Client: How does a binder cover exposed hydrophobic side chains while also satisfying the acidic groups and loop backbone around them? That is the problem at this site on a K Homology domain-containing protein from the DPANN group, possibly one domain of the full protein.

The target: METMFFEKTAELRRQKEELEKELNVKIKILGRKVTFEGSAIEEYEAAIVLDAMSFGFSAKSALELRKEYMAFKKIHIRDFTRRKNLNDVRSRIIGKEGKTKRTLEEISNCEIIITESEVGIIGEAESMDSAIQAIISIVRGTKQSNAYRYLERINRTKKKIL

The starting minibinder: SQKMMILRGVKAIKSLPGQIKAAGGKVTPAQAKLLIKLKSKLIQNLSAEHADLIRQLIEMIRRKMASGLKITEDDLDEVEDVVEDIKDDVLAN

Modelled complex:
Amino acid sequence: METMFFEKTAELRRQKEELEKELNVKIKILGRKVTFEGSAIEEYEAAIVLDAMSFGFSAKSALELRKEYMAFKKIHIRDFTRRKNLNDVRSRIIGKEGKTKRTLEEISNCEIIITESEVGIIGEAESMDSAIQAIISIVRGTKQSNAYRYLERINRTKKKIL
Amino acid sequence: SQKMMILRGVKAIKSLPGQIKAAGGKVTPAQAKLLIKLKSKLIQNLSAEHADLIRQLIEMIRRKMASGLKITEDDLDEVEDVVEDIKDDVLAN
């Protein structure tokens, strides 16, 4: 039996029965405390999915983490900036009307969620390091266009097969 | 926490070798693929040093499967030893 705490449980409660079926675990929710029980393998795979959901990803997006080649990474924004007020840094990653975030997602083929202090990324493990590096460069003050150019260059290298 | 995810991954990986040993040490291709998958997930939470140890195990398993070789009890013992060493290092920090 494993335990995890969620700040928000609404999506988990809506998707509880589907998650129990897809992950082969029994889920119990008591306030913010989530318990799940199955075999050690089932509990580990469920923990991976539920960790992404606790960050704010949908059940649909989190369930992709059952695939070997998919990854979920978190970075702390404070680790890469000395600013005490992170709102300005977050605003640079999101961009006007969310355009920077959407552009990063499109070029990297990753899904990105930005919290008050962290950035979470779901995508292919092969693409994860470049997506993280692009986000970190923006946190450090690099222009968004330079981050896009970096990712586009990486994409061209991957497509140069034969 | 990242420590808790590592501990869950170690527990999951160790549960498969134990079952195989209890069943007489025979590994199906499906069990080998599952072990590779679990190790690949564990790597996502590991330091570079610990991840390299796991990558070496994955490469050995993949080479044996590609060559038609069986995964031996000694191979399973090595998997258990390496993940236990990683667990001990994580808990010591």

Consultant: Every structure and binding effect here is a computed judgment from a modelled interface, with nothing measured. Binder helices 1 and 2 cover target Ile41, Tyr44 and Ile48, while binder Arg8, Lys37 and Arg62 pair with target Glu2, Glu45 and Glu68, respectively.

Client: Each candidate alters the running best binder. What about leucine 42 to phenylalanine with glutamine 44 to glutamate?

Consultant: It is predicted to bind far worse. In helix 2, Leu42 makes a backbone hydrogen bond to target Tyr44, and Gln44 bonds to target Met70 and Lys73. The replacements lose these bonds, and binder Met5 loses some packing. Either swap could be responsible.

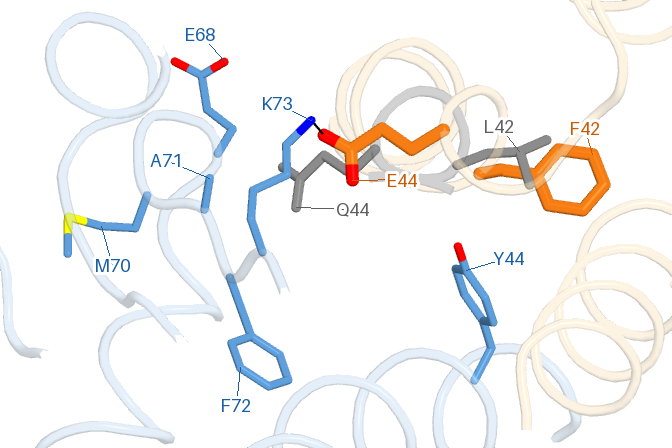
Leucine 42 to phenylalanine and glutamine 44 to glutamate, with old side chains gray, new ones orange, and target residues including Tyr44 and Lys73 blue. In every panel, a dashed line is a polar contact in that particular model; the discussion ignores those that don't recur across predictions.

Client: Leucine 42 to lysine with arginine 62 to proline?

Consultant: The calculation strongly disfavors it and yields no reliable placement. Lysine brings charge near target Tyr44, while proline removes the partner of target Glu68 and may distort helix 3.

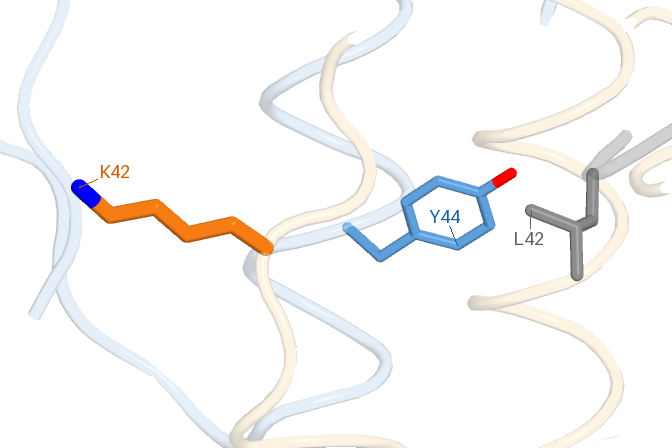
Leucine 42 to lysine near target Tyr44, overlaid on the earlier pose.

Client: Lysine 14 to leucine with methionine 65 to lysine?

Consultant: This comes out ahead in the prediction and becomes the running best. Neither position, in helices 1 and 3, consistently touches the target before or after. Binder Leu16 gains contact with target Ile41, suggesting an indirect benefit.

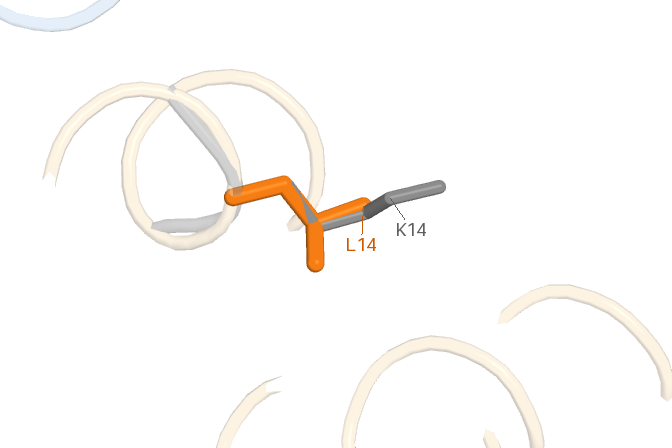
Lysine 14 to leucine, with no target residue close enough to draw.

Client: Methionine 4 to aspartate with methionine 5 to tyrosine?

Consultant: The predicted effect is strongly negative, with no dependable pose. In helix 1, Met5 nestles among target Tyr44, Ala47, Ile48 and Asp51, where a rigid ring may not fit. Binder Met4 grazes target Glu2, which aspartate could repel.

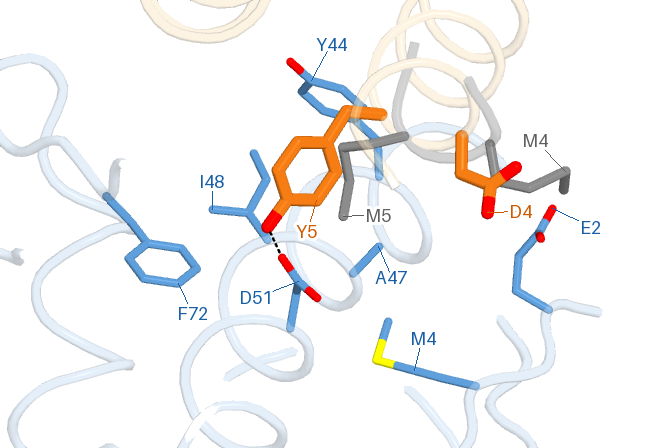
Methionine 4 to aspartate and methionine 5 to tyrosine, near target Glu2, Tyr44 and Ile48.

Client: Arginine 8 to glutamate with leucine 34 to valine?

Consultant: That is expected to reduce affinity sharply, and the docking becomes uncertain. Glutamate probably turns helix 1's attraction to target Glu2 into repulsion, and valine shortens a helix 2 side chain resting on target Ile41.

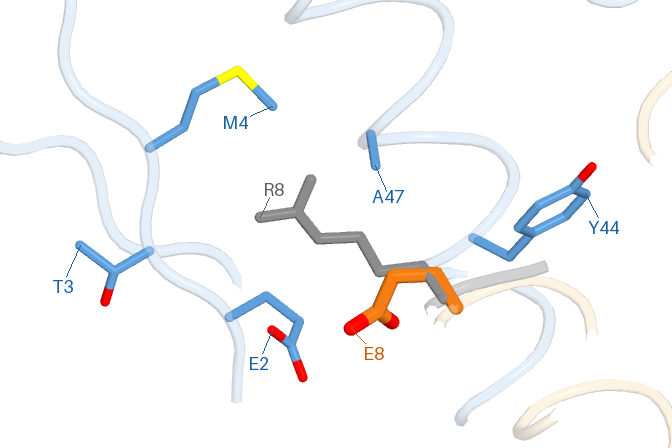
Arginine 8 to glutamate, near target Glu2 and Thr3.

Client: Arginine 8 to methionine with glycine 9 to asparagine?

Consultant: It falls far behind in the prediction, without a convincing pose. Methionine cannot reproduce Arg8's salt bridge or its hydrogen bond to the backbone of target Thr3. Asparagine may crowd target Tyr44, which glycine only brushes.

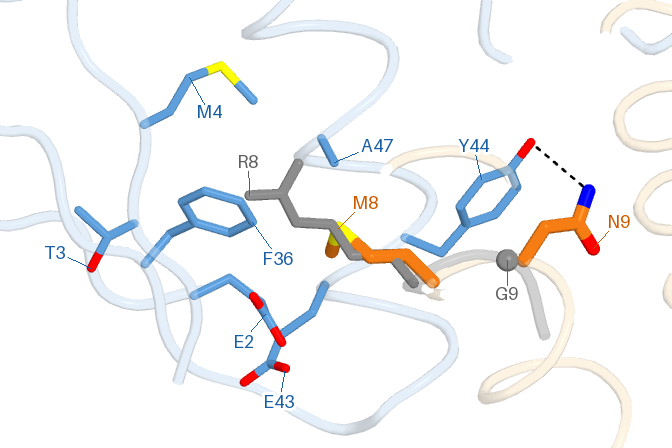
Arginine 8 to methionine and glycine 9 to asparagine, near target Glu2, Thr3 and Tyr44.

Client: Lysine 37 to arginine with lysine 41 to tyrosine?

Consultant: Predicted binding is much worse, and the binder's position is unresolved. From helix 2, Lys41 hydrogen-bonds to the backbone of target Leu65, Lys67 and Met70, an arrangement tyrosine is unlikely to match. Arginine keeps the charge facing target Glu45, though its bulk could also matter.

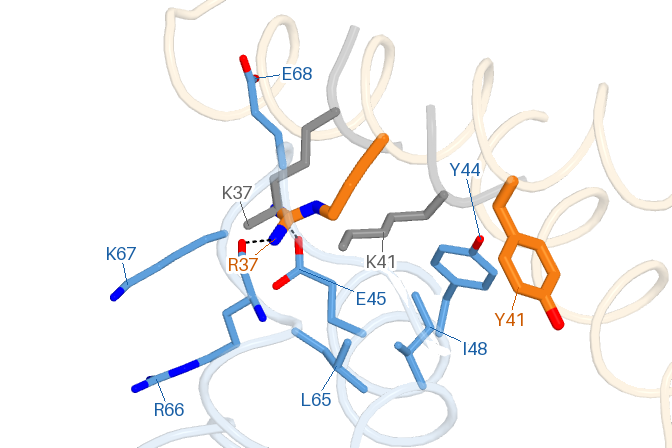
Lysine 37 to arginine and lysine 41 to tyrosine, near target Glu45, Leu65 and Glu68.

Client: Glutamine 44 to aspartate with isoleucine 58 to glutamate?

Consultant: The calculation disfavors it. The shorter aspartate loses the hydrogen bond to target Met70, and binder Ser40 and Arg62 lose their bonds to target Glu68. Position 58 stays off the interface, but charge there might unsettle helix 3.

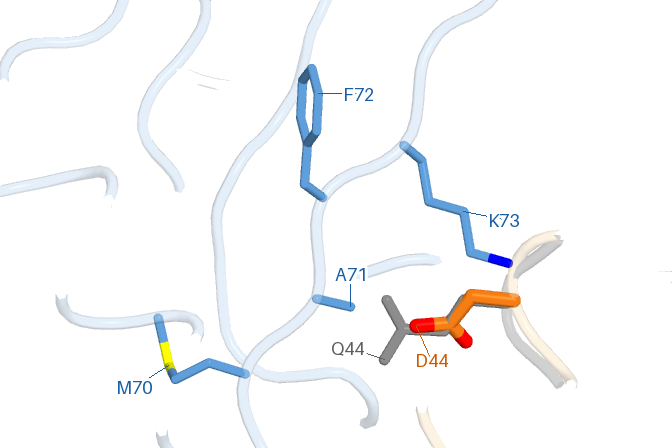
Glutamine 44 to aspartate, near target Met70, Ala71 and Lys73.

Client: Leucine 38 to phenylalanine with lysine 41 to glutamine?

Consultant: Predicted binding is about unchanged, so the running best stays. Phenylalanine gives up Leu38's packing against target Ile41 and Tyr44. Glutamine keeps the bond to target Met70 and trades those to Leu65 and Lys67 for Phe72 and Lys73. That network, with a new salt bridge from binder Lys11 to target Glu2, may compensate.

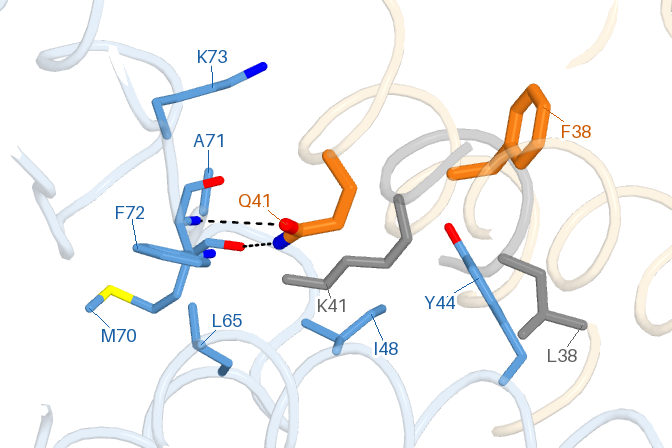
Leucine 38 to phenylalanine and lysine 41 to glutamine, near target Tyr44, Met70 and Phe72.

Client: Serine 40 to methionine with glutamine 44 to phenylalanine?

Consultant: This is expected to reduce affinity. Methionine lies against target Glu68 and phenylalanine against target Ala71 and Ala125, but these positions lose their hydrogen bonds to target Glu68, Met70 and Lys73. Nonpolar contact seems a poor substitute along this polar edge.

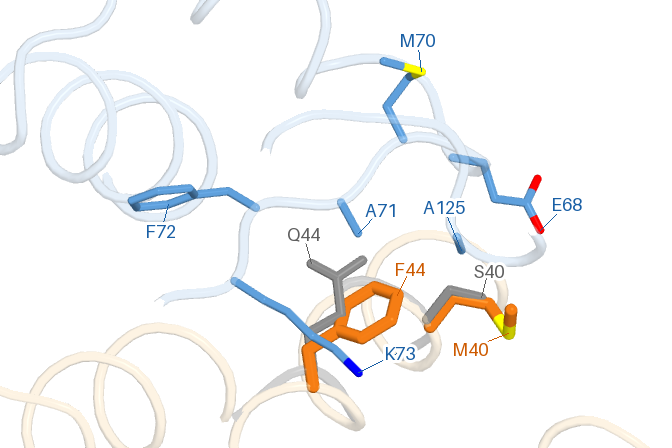
Serine 40 to methionine and glutamine 44 to phenylalanine, near target Glu68, Ala71 and Ala125.

Client: Histidine 50 to glutamine with arginine 62 to asparagine?

Consultant: It comes out behind in the prediction. Both lie in helix 3, where position 50 has no lasting target contact either way. The short, neutral asparagine loses the salt bridge to target Glu68, which is the likelier cause.

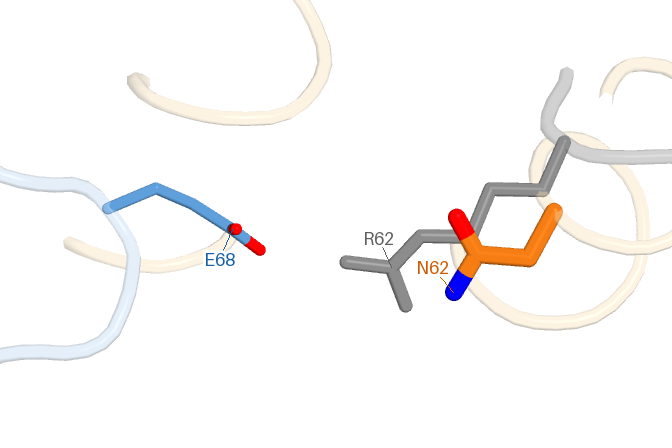
Arginine 62 to asparagine, near target Glu68.

Client: Leucine 16 to methionine with leucine 34 to tryptophan?

Consultant: The predicted effect is negative. Both positions still meet target Ile41, and binder Lys37 adds packing against target Arg66, so the contacts do not explain the decline.

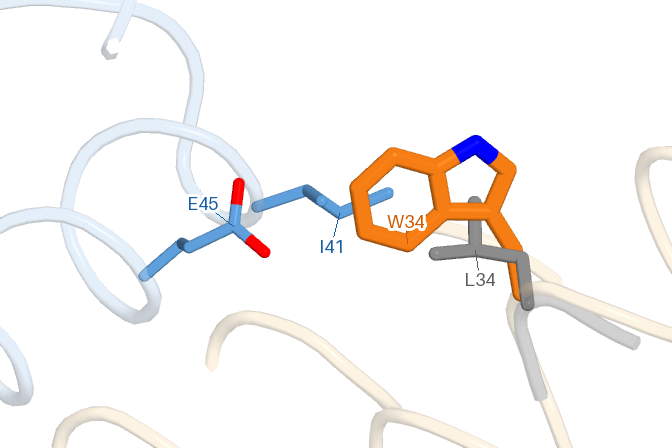
Leucine 34 to tryptophan, near target Ile41 and Glu45.

Client: Leucine 38 to lysine with arginine 62 to histidine?

Consultant: It is predicted to bind far worse, with no trustworthy pose. Lysine may bury a charge where leucine covers target Ile41 and Tyr44. Histidine, shorter and mostly neutral, probably cannot maintain the bridge to target Glu68.

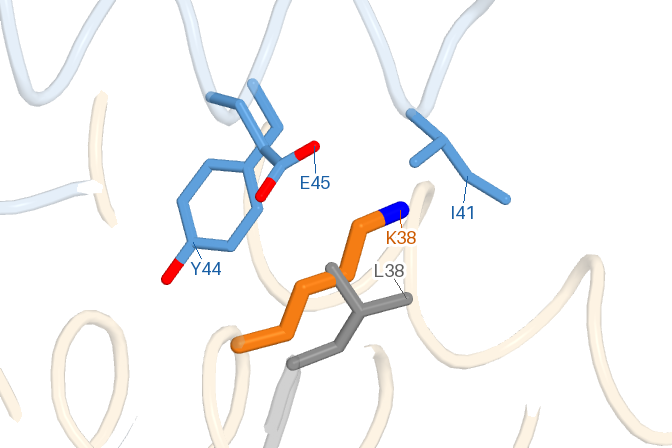
Leucine 38 to lysine near target Ile41 and Tyr44, overlaid on the earlier pose.

Client: Lysine 11 to arginine with leucine 42 to valine?

Consultant: This is disfavored by the calculation. Arginine keeps helix 1's contact with target Ala40 and adds salt bridges to target Glu2 and Glu43, while valine adds packing against target Tyr44. However, binder Arg62 loses its bridge to target Glu68, which may outweigh those gains.

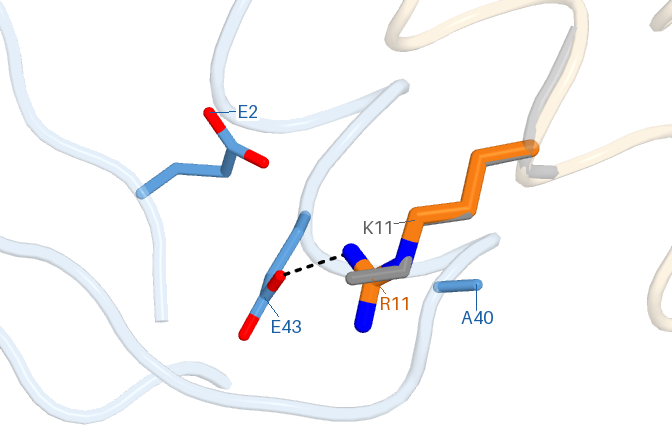
Lysine 11 to arginine, near target Glu2, Ala40 and Glu43.

Client: Lysine 39 to leucine with leucine 69 to glycine?

Consultant: The pair is expected to enhance affinity, and both swaps join the running best. Neither position holds a target contact before or after, and binder Ser40 loses its hydrogen bond to target Glu68, so contacts offer no explanation. Leucine might stabilize helix 2, and glycine might relax its loop.

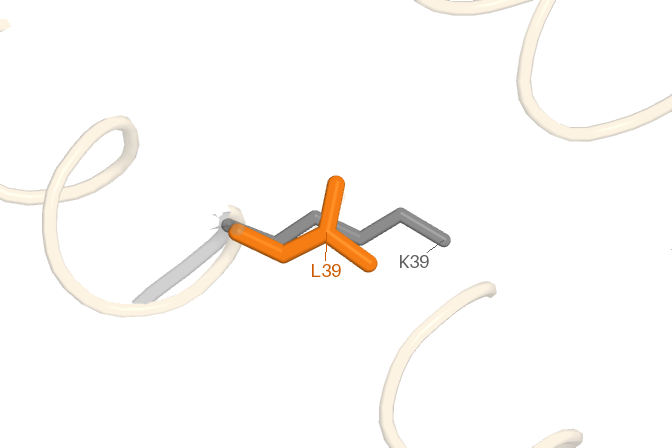
Lysine 39 to leucine, with no target residue within drawing range.

Client: Arginine 8 to phenylalanine with leucine 38 to alanine?

Consultant: It is predicted to bind worse. Phenylalanine rests against target Glu2, Tyr44 and Ala47 but lacks arginine's polar bonds. Alanine scarcely reaches target Ile41 and Tyr44, and binder Met5 and Leu34 also lose packing there. Either deficit could matter.

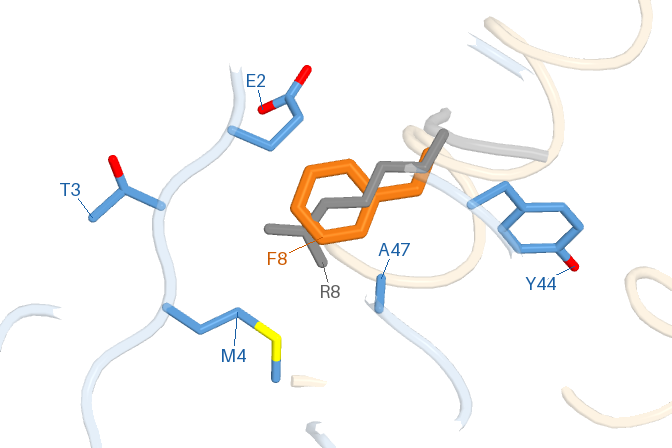
Arginine 8 to phenylalanine, near target Glu2, Tyr44 and Ala47.

Client: Lysine 41 to glycine with arginine 62 to aspartate?

Consultant: The predicted effect is large and negative. Glycine removes Lys41's hydrogen bonds and its packing against target Tyr44, Ile48 and Glu68. Aspartate loses the salt bridge to that same glutamate and may repel it.

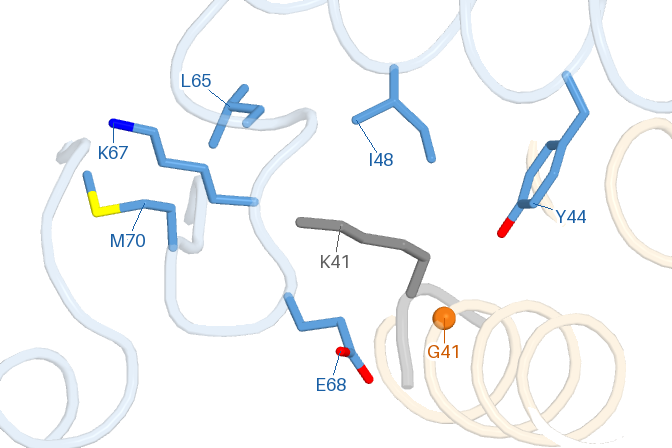
Lysine 41 to glycine, near target Tyr44, Leu65, Lys67 and Met70.

Client: Which design is best overall?

Consultant: The one combining lysine 14 to leucine, methionine 65 to lysine, lysine 39 to leucine and leucine 69 to glycine. It is predicted to bind far better than the start, with a confidently modelled interface.

Its sequence: SQKMMILRGVKAILSLPGQIKAAGGKVTPAQAKLLIKLLSKLIQNLSAEHADLIRQLIEMIRRKKASGGKITEDDLDEVEDVVEDIKDDVLAN

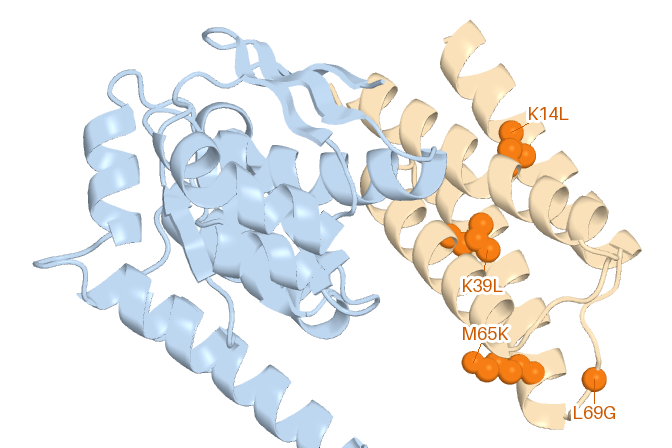
The final complex, with the target pale blue, the binder pale orange and side chains changed from the start as orange spheres.

Client: What does this target want from a binder?

Consultant: The predictions favor moderately sized nonpolar side chains over target Ile41, Tyr44 and Ile48, supplied by binder Met5, Ala12, Leu16, Leu34 and Leu38. Around them, they favor positive charges at binder positions 8, 37 and 62, facing the target's glutamates, and hydrogen-bond donors at 41 and 44, facing its backbone. Glutamine suits 44 and lysine suits 41, where glutamine is also tolerated alongside binder Phe38.

Because the swaps come in pairs, individual preferences remain inferences. The predictions argue against acids at binder positions 8, 44 and 62, a charged or tiny residue at 38, and rings at 5, 34, 41 or 44. They favor keeping the contact residues and refining the scaffold behind them.